# A nanobody interface on an antibiotic biosynthesis monooxygenase

An arginine stands out among the glutamates on a helical face of the target, an antibiotic biosynthesis monooxygenase from Gammaproteobacteria. Beside this charged surface, helix and strand residues form a hydrophobic pocket.

Target sequence: MLTIIARPTVDPTQLEKVKAAMLELVMQSRQEEGCLFYELHQDKQQSNRFVFVETWQNKALWKQHMEGEAIRTFNEKISGAIIGFELQEMTKIA

Starting nanobody (VHH): QVQLVESGGGLVQVGGSLRLSCVVSGSDFSLYWVGWYRQAPGKRREMVADISGRGRTYYAGSVKGRFTISRDNAKKTSYLQMNNVKPEDTGVYYCRLVFFLEYWGQGTQVTVSS

Co-folded model of the target and the binder:
Amino acid sequence: MLTIIARPTVDPTQLEKVKAAMLELVMQSRQEEGCLFYELHQDKQQSNRFVFVETWQNKALWKQHMEGEAIRTFNEKISGAIIGFELQEMTKIA
Amino acid sequence: QVQLVESGGGLVQVGGSLRLSCVVSGSDFSLYWVGWYRQAPGKRREMVADISGRGRTYYAGSVKGRFTISRDNAKKTSYLQMNNVKPEDTGVYYCRLVFFLEYWGQGTQVTVSS
């Protein structure tokens, strides 16, 4: 099993547009092969900071997700609006 | 640091061909979608073609059948082959890398003349 933690920081002036696109991505990704868990969290103190928490059956199915139409469409919708990004690939141990 | 350098632009006659290159320096090129965009004078920058890390391609309707996007992950390079060019293809062509964050090149001018 693969856990993905993705931490985008959003341009505050484009927050509503990006949040809407992120919610669409969550809904589409939950239907994809190998997606076990897919959530979006918004920081309570810095509302332009988000965390995707994802669990995939394996890395190959996560890479298939990254090659897919949901991600391509998302990348178009968020153009110019992401100002920071960190990603961690993790193993769930508890 | 991710950096993009476009090249191959120039003057080309109507009906001719031109090949643009985008050379990328940085981390894992294979994870990024690569896009080619263009901006004509007085117009907004528009998508021309996209390619996924595995080579899945998408084209704007105005260039489909005439342009081909490709990538060579070993060379960290994307290409845009422009065939049967038209006056409407004139503009500055940019490559874009995206994996949440996006990076743009400086652009290369393509001018189609009769």

All structures and outcomes here come from computer modelling and scoring of the interface, and none is measured. Numbering is sequential along each chain rather than by an antibody scheme. Each trial mutates the best binder so far, the incumbent, and is compared with it. At the start, the binder's CDR1 and CDR2 loops face target residues M66 to R72, while CDR3 reaches N75, the pocket and the strand carrying F85.

## The helical face and the aromatic pocket

Trial 1 makes Y58->H in CDR2, where the tyrosine rests against target R72. The variant scores level with the incumbent and is not kept. H58 hydrogen-bonds to target E69 and R72, and other contacts appear, but binder S52 loses its bond to target E67. The gains and losses may cancel.

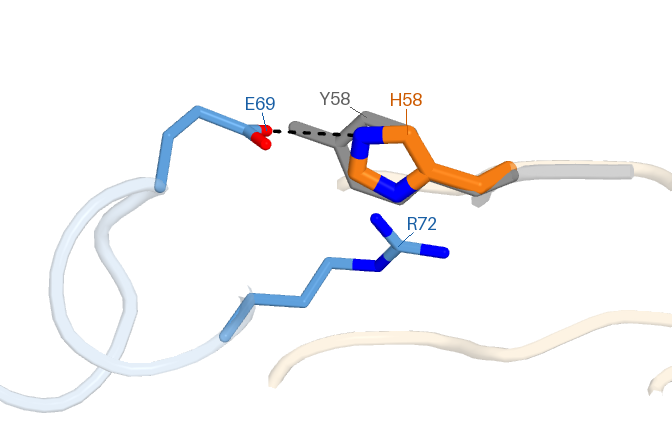
Y58->H beside target E69 and R72, with the old side chain gray, the new one orange and target residues blue. In every panel, a dashed line is a polar contact in that particular model; the description keeps to bonds found in a majority of the models.

Trial 2 introduces V98->N + F100->Y in CDR3. V98 lies against target N75, and F100 sits among target P8, F52, F74 and F85. The pair scores far below the incumbent. Y100 stays in the pocket, but N98 hardly reaches N75, and binder R96 loses its bond to that residue's backbone. Burying a hydroxyl and loosening the packing at N75 could both contribute.

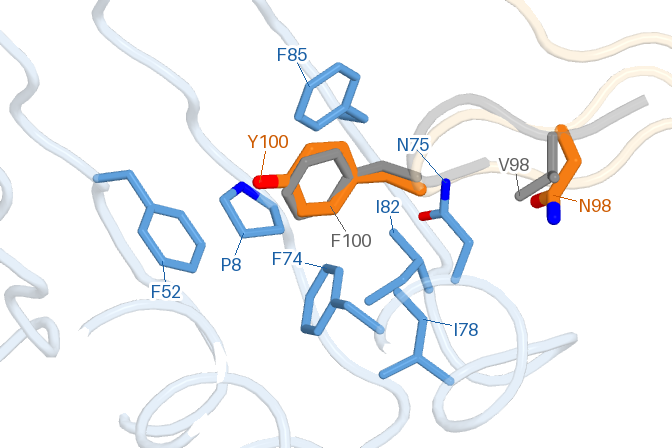
V98->N + F100->Y with target residues including F52, F74, N75 and F85.

In trial 3, Y58->V + F100->S replaces the rings that meet target R72 and the pocket, respectively. The result is far inferior by the score. No reliable pose emerges, so new contacts cannot be assigned. Serine is probably too small and polar for the pocket, though its effect is not isolated.

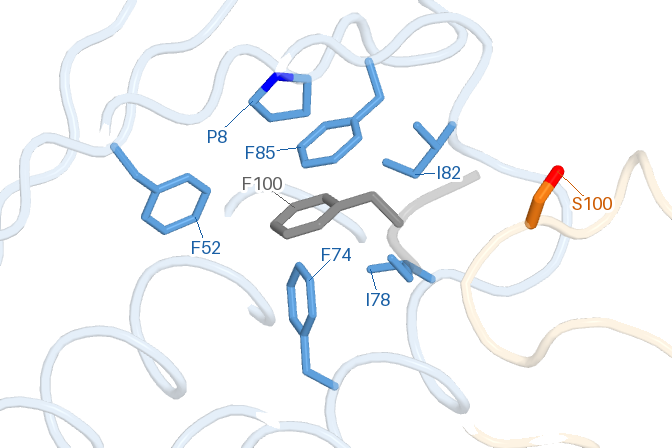
F100->S, laid onto the earlier design's pose, among target P8, F52, F74 and F85.

## CDR3 and the target strand

Trial 4 combines G53->N + F99->W. The glycine only grazes target E67, while F99 contacts target M66, F85 and L87. This variant scores below the incumbent. W99 keeps the same partners and N53 makes little contact, so the contacts offer no clear explanation.

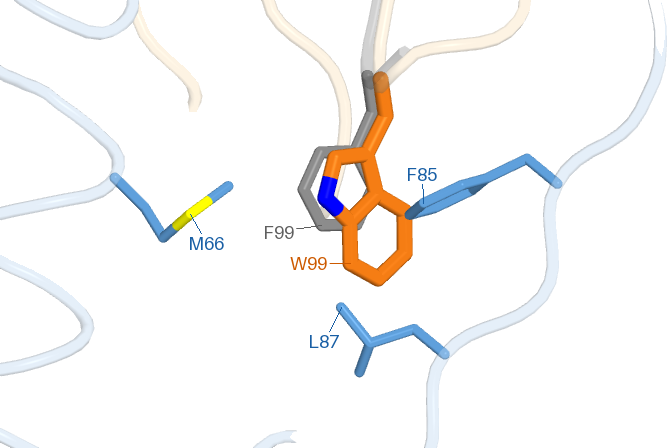
F99->W next to target M66, F85 and L87.

Trial 5, R96->K + V98->N, alters an arginine bonded to the backbone of target N75 and the valine packed against that residue. By the score, it is inferior. K96 merely brushes target S79, and N98 scarcely meets N75. Lysine may be unable to reproduce the reach and bonding geometry of arginine, although either mutation could be responsible.

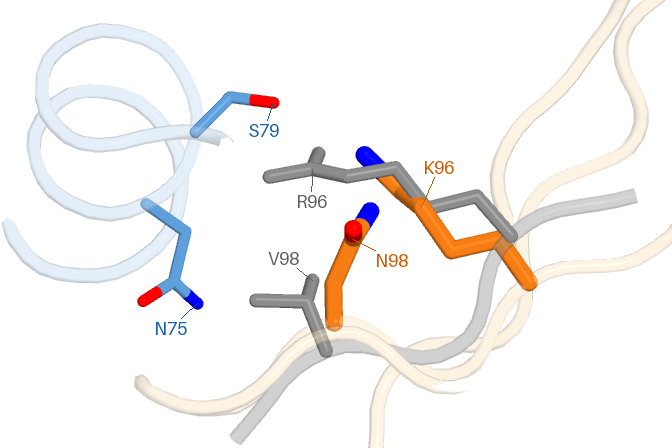
R96->K + V98->N near target N75 and S79.

Trial 6 makes L101->G alone, at a leucine lying along target I82, I83, G84 and F85. It scores far below the incumbent. G101 retains almost no contact, binder F100 loses target P8, and binder E102 loses its bond to target S79. A hydrophobic side chain here probably both covers the strand and steadies its neighbours in the loop.

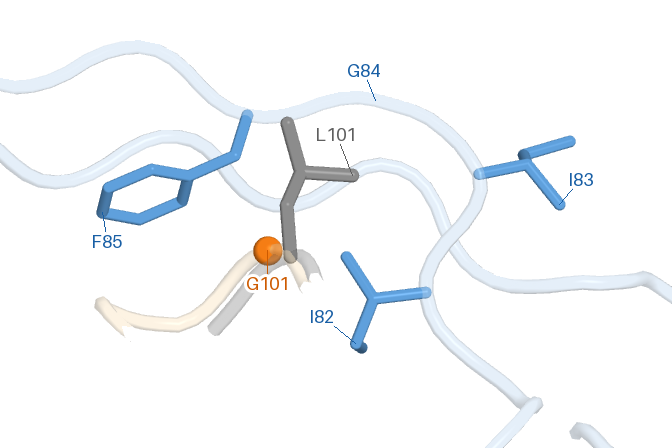
L101->G along target I82, I83, G84 and F85.

Trial 7 pairs S52->A + F99->L. The serine hydrogen-bonds to target E67, and the phenylalanine touches target M66, F85 and L87. The pair scores above the incumbent and replaces it. A52 still rests on E67, L99 keeps only F85, and the backbone of binder F100 gains a bond to target N75. A smaller residue at 99 may let CDR3 settle differently, but the credit cannot be divided between the mutations.

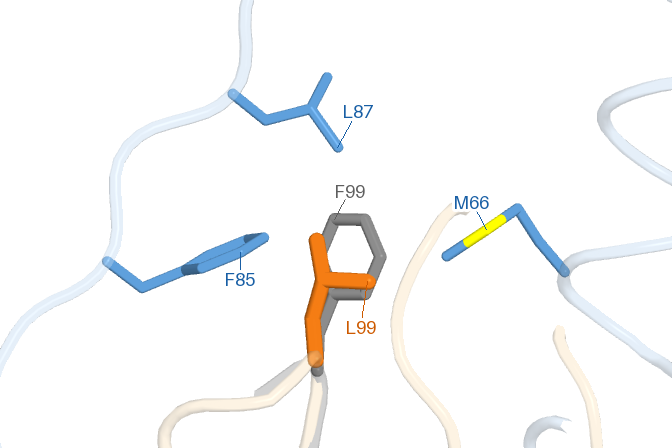
F99->L next to target M66, F85 and L87.

## The charged surface and its hydrophobic neighbour

Trial 8 tests D50->Y, at an aspartate that forms a salt bridge with target R72 but lies near the like-charged target E76. The variant is inferior by the score. Y50 touches both and hydrogen-bonds to E76, while binder F100 loses its backbone bond to target N75. The salt bridge may be worth more than relief from the repulsion, or the ring may shift the binder.

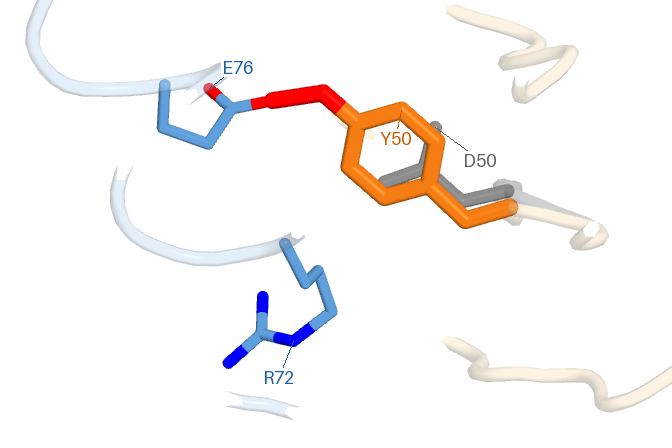
D50->Y with target R72 and E76.

In trial 9, F100->Y + L101->P changes the pocket residue and the leucine that now contacts target I82 and I83. It scores far below the incumbent, and the model cannot place the binder with confidence. Proline's constrained backbone could distort the loop, adding to any cost of the tyrosine hydroxyl.

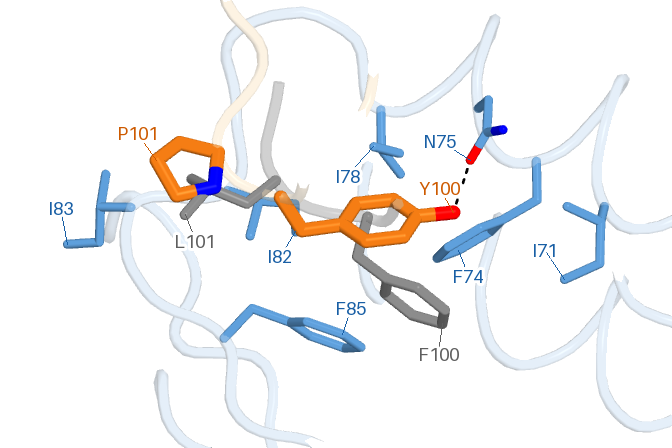
F100->Y + L101->P with target residues including F74, N75, I82, I83 and F85.

Trial 10 makes A52->N + Y58->R. A52 touches target E67, while Y58 now bonds to target E69 and lies against both E69 and R72. The pair scores below the incumbent. N52 bonds to the E67 backbone, but binder R54 loses its own backbone bond to E67. R58 forms a salt bridge with E69 while bringing positive charge close to R72, which may outweigh that attraction.

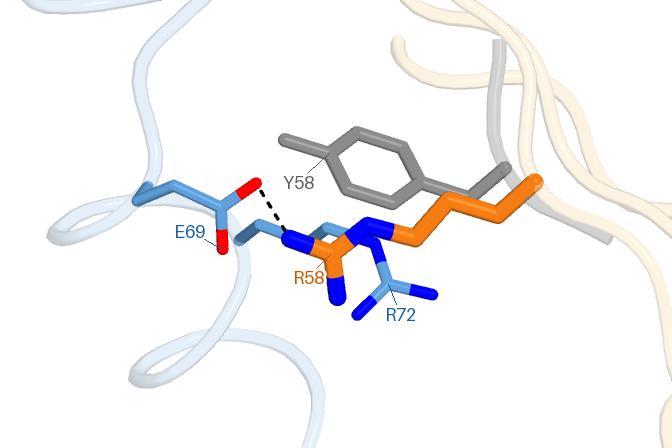
Y58->R beside target E69 and R72.

Trial 11 introduces W33->H + R54->K. W33 bonds to the backbone of target M66 and contacts E67 and R72, and binder R54 forms a salt bridge with E67. The score is essentially unchanged, and the incumbent stays. H33 preserves the M66 bond, while K54 sits near the like-charged target K63. New bonds from the CDR2 backbone to E67 may offset the salt bridges lost at binder positions 50 and 54.

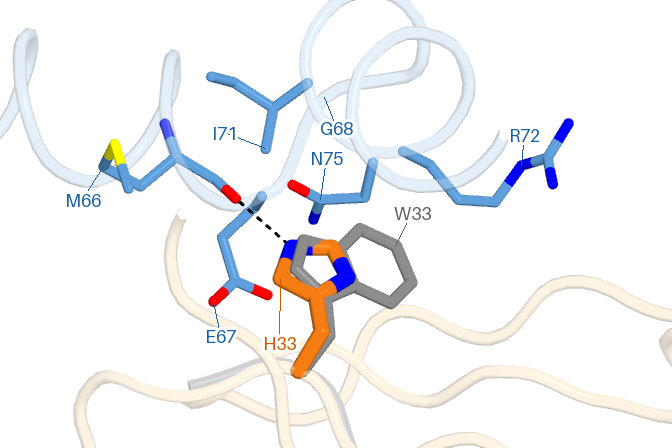
W33->H with target residues including M66, E67, I71 and R72.

Trial 12 changes that arginine alone, R54->H, where it meets target E67 through packing, a backbone bond and the salt bridge. The variant roughly ties with the incumbent and is not retained. H54 keeps the packing and backbone bond and replaces the salt bridge with a hydrogen bond, suggesting that positive charge is dispensable here.

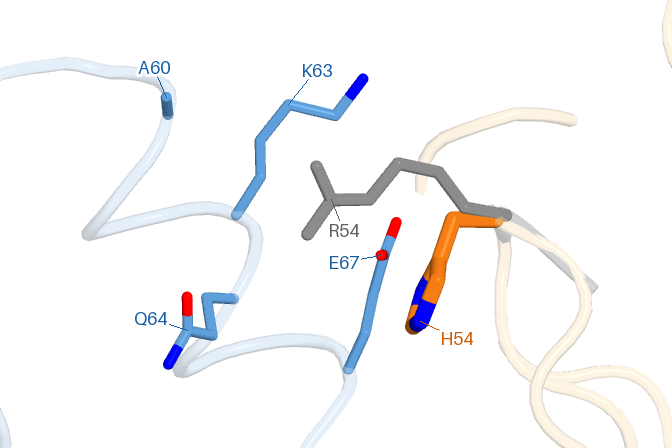
R54->H near target A60, K63, Q64 and E67.

Trial 13, G53->K + L99->K, replaces the glycine at the edge of target E67 and the leucine on target F85. It is inferior by the score. K53 bonds to E67 through its backbone and K99 still touches F85, but binder R54 loses its salt bridge and binder F100 its bond to target N75. Added positive charge may be unwelcome near target K63, on the hydrophobic strand, or both.

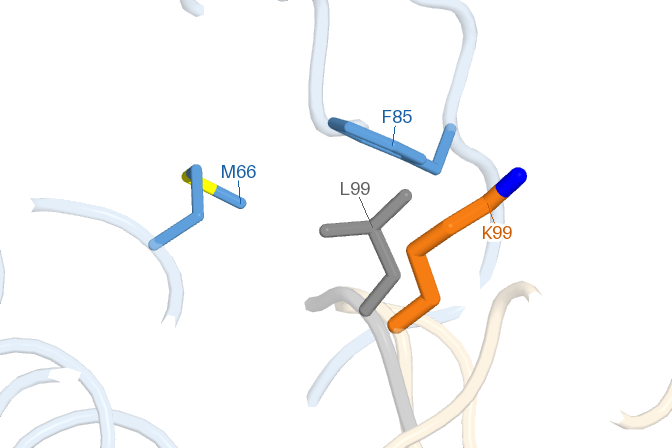
L99->K beside target M66 and F85.

Trial 14 combines L99->K + F100->Y, at the residues that cover target F85 and fill the pocket. This pair scores below the incumbent. K99 only skims target M66, and Y100 contacts target F85 and L87, having lost P8, F52, F74 and the N75 bond. The more polar loop tip appears to sit less deeply in the pocket.

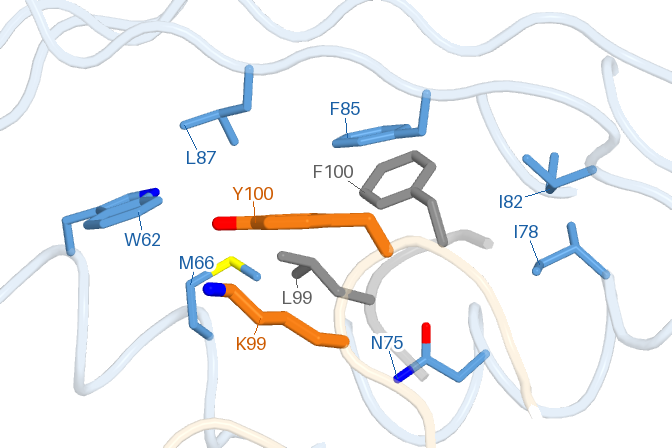
L99->K + F100->Y with target residues including M66, N75, F85 and L87.

## CDR1 and the adjoining loops

Trial 15 makes S30->G in CDR1, at a serine with no persistent target contact. It scores on a par with the incumbent, which is retained. G30 likewise has no steady partner, consistent with a peripheral position. The backbone bond from binder F100 to target N75 disappears, so that bond alone seems not to decide the score.

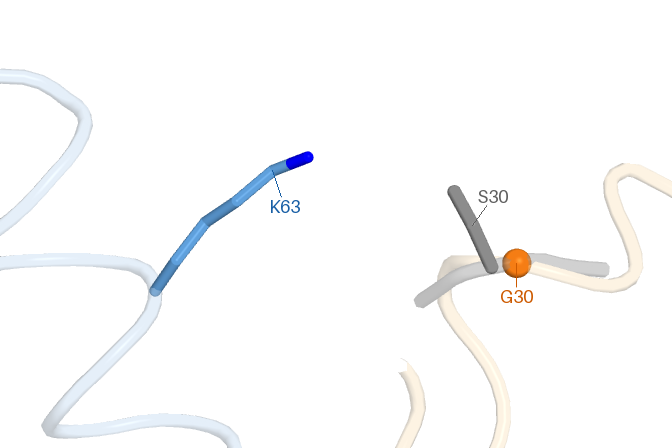
S30->G shown with target K63.

In trial 16, G53->R + F100->I alters the glycine near target E67 and the phenylalanine in the pocket. The variant is far inferior by the score. R53 lies against E67, and I100 touches target F74, I82 and F85 but misses P8 and F52. Hydrophobicity without the reach of a ring may be insufficient, although R53 could share the cost.

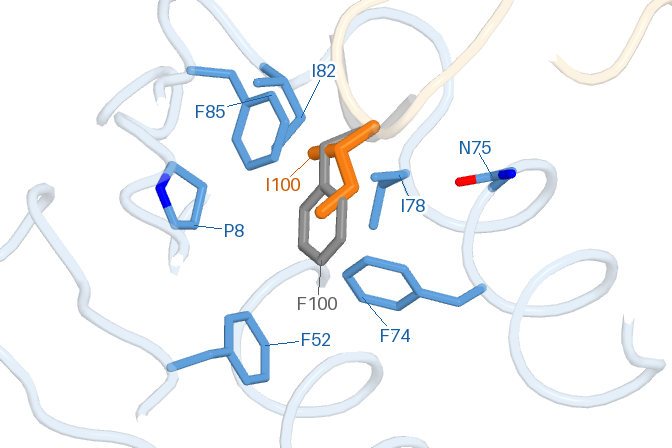
F100->I among target residues including P8, F52, F74, I82 and F85.

Trial 17 pairs Y32->F + L101->I. Y32 has no lasting contact with the target, while L101 rests on target I82 and I83. The pair is superior by the score and becomes the incumbent. I101 contacts target I82, G84 and F85, and binder F100 and E102 gain packing against target I71 and G80, respectively. Isoleucine's branching may fit the strand better, though F32, still without a steady partner, could act indirectly.

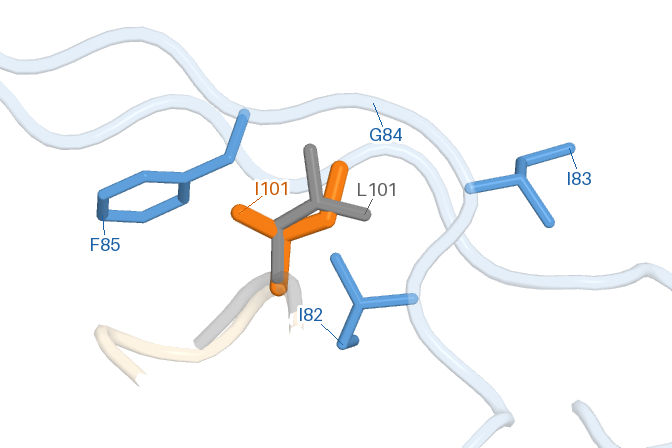
L101->I along target I82, I83, G84 and F85.

Trial 18 applies Y58->H to this background, where the tyrosine bonds to target E69 and lies against E69 and R72. The variant scores above the incumbent and is carried forward. H58 keeps the E69 bond and the R72 packing, with no new contact to explain the gain. Since the same mutation is neutral in trial 1, its effect appears to depend on the intervening changes.

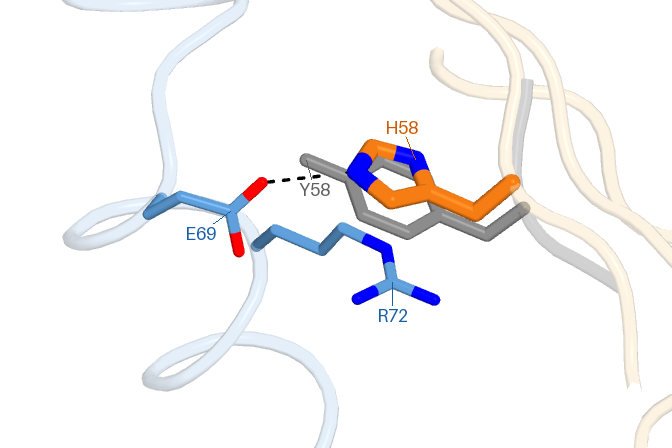
Y58->H beside target E69 and R72.

Trial 19 introduces G53->D + V98->N, at the glycine bordering target E67 and the valine on target N75. It scores below the incumbent. D53 forms a salt bridge with target K63 and N98 hydrogen-bonds to N75, but binder F100 loses target P8. The new polar contacts may not repay the cost of shedding water and disturbing the pocket.

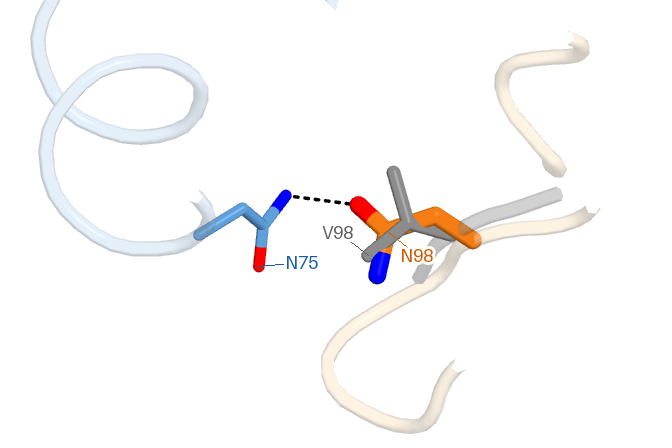
V98->N next to target N75.

## The assembled interface

The best design is that of trial 18, which carries Y32->F + S52->A + Y58->H + F99->L + L101->I. It scores far above the starting nanobody, and its interface is predicted with confidence.

Final nanobody: QVQLVESGGGLVQVGGSLRLSCVVSGSDFSLFWVGWYRQAPGKRREMVADIAGRGRTHYAGSVKGRFTISRDNAKKTSYLQMNNVKPEDTGVYYCRLVLFIEYWGQGTQVTVSS

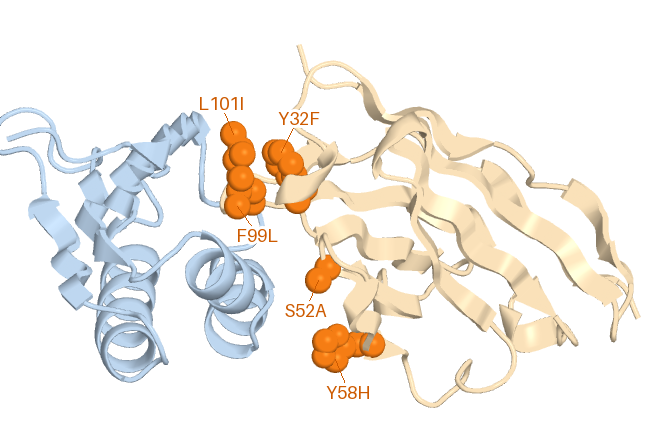
The whole final complex, with the target pale blue, the binder pale orange and side chains that differ from the start as orange spheres.

The predictions favor a hydrophobic CDR3 tip. Binder position 100 is best served by phenylalanine, which reaches target P8, F52, I71, F74 and F85. Every variant with tyrosine, serine or isoleucine there scores lower, though each carries a second mutation. Position 101 calls for an aliphatic side chain, isoleucine or leucine, against the target strand. Leucine at 99, valine at 98 and arginine at 96 complete the favored arrangement around target F85 and N75, while binder E102, never varied, bonds to target S79 and G80.

On the helical face, the predictions favor binder D50 opposite target R72, a small residue at binder position 52, and histidine at 58 between target E69 and R72. Binder positions 33 and 54 tolerate the tested replacements, which preserve their hydrogen bonds to target M66 and E67.

The changes to avoid are polar or charged residues at binder positions 98 to 100, glycine and probably proline at 101, and arginine at 58 beside target R72. Glycine is the safest choice at 53, although its replacements are tested only in pairs. Extra hydrogen bonds or salt bridges do not reliably improve predicted binding, and the favored designs all keep the aromatic pocket filled and the adjacent strand covered.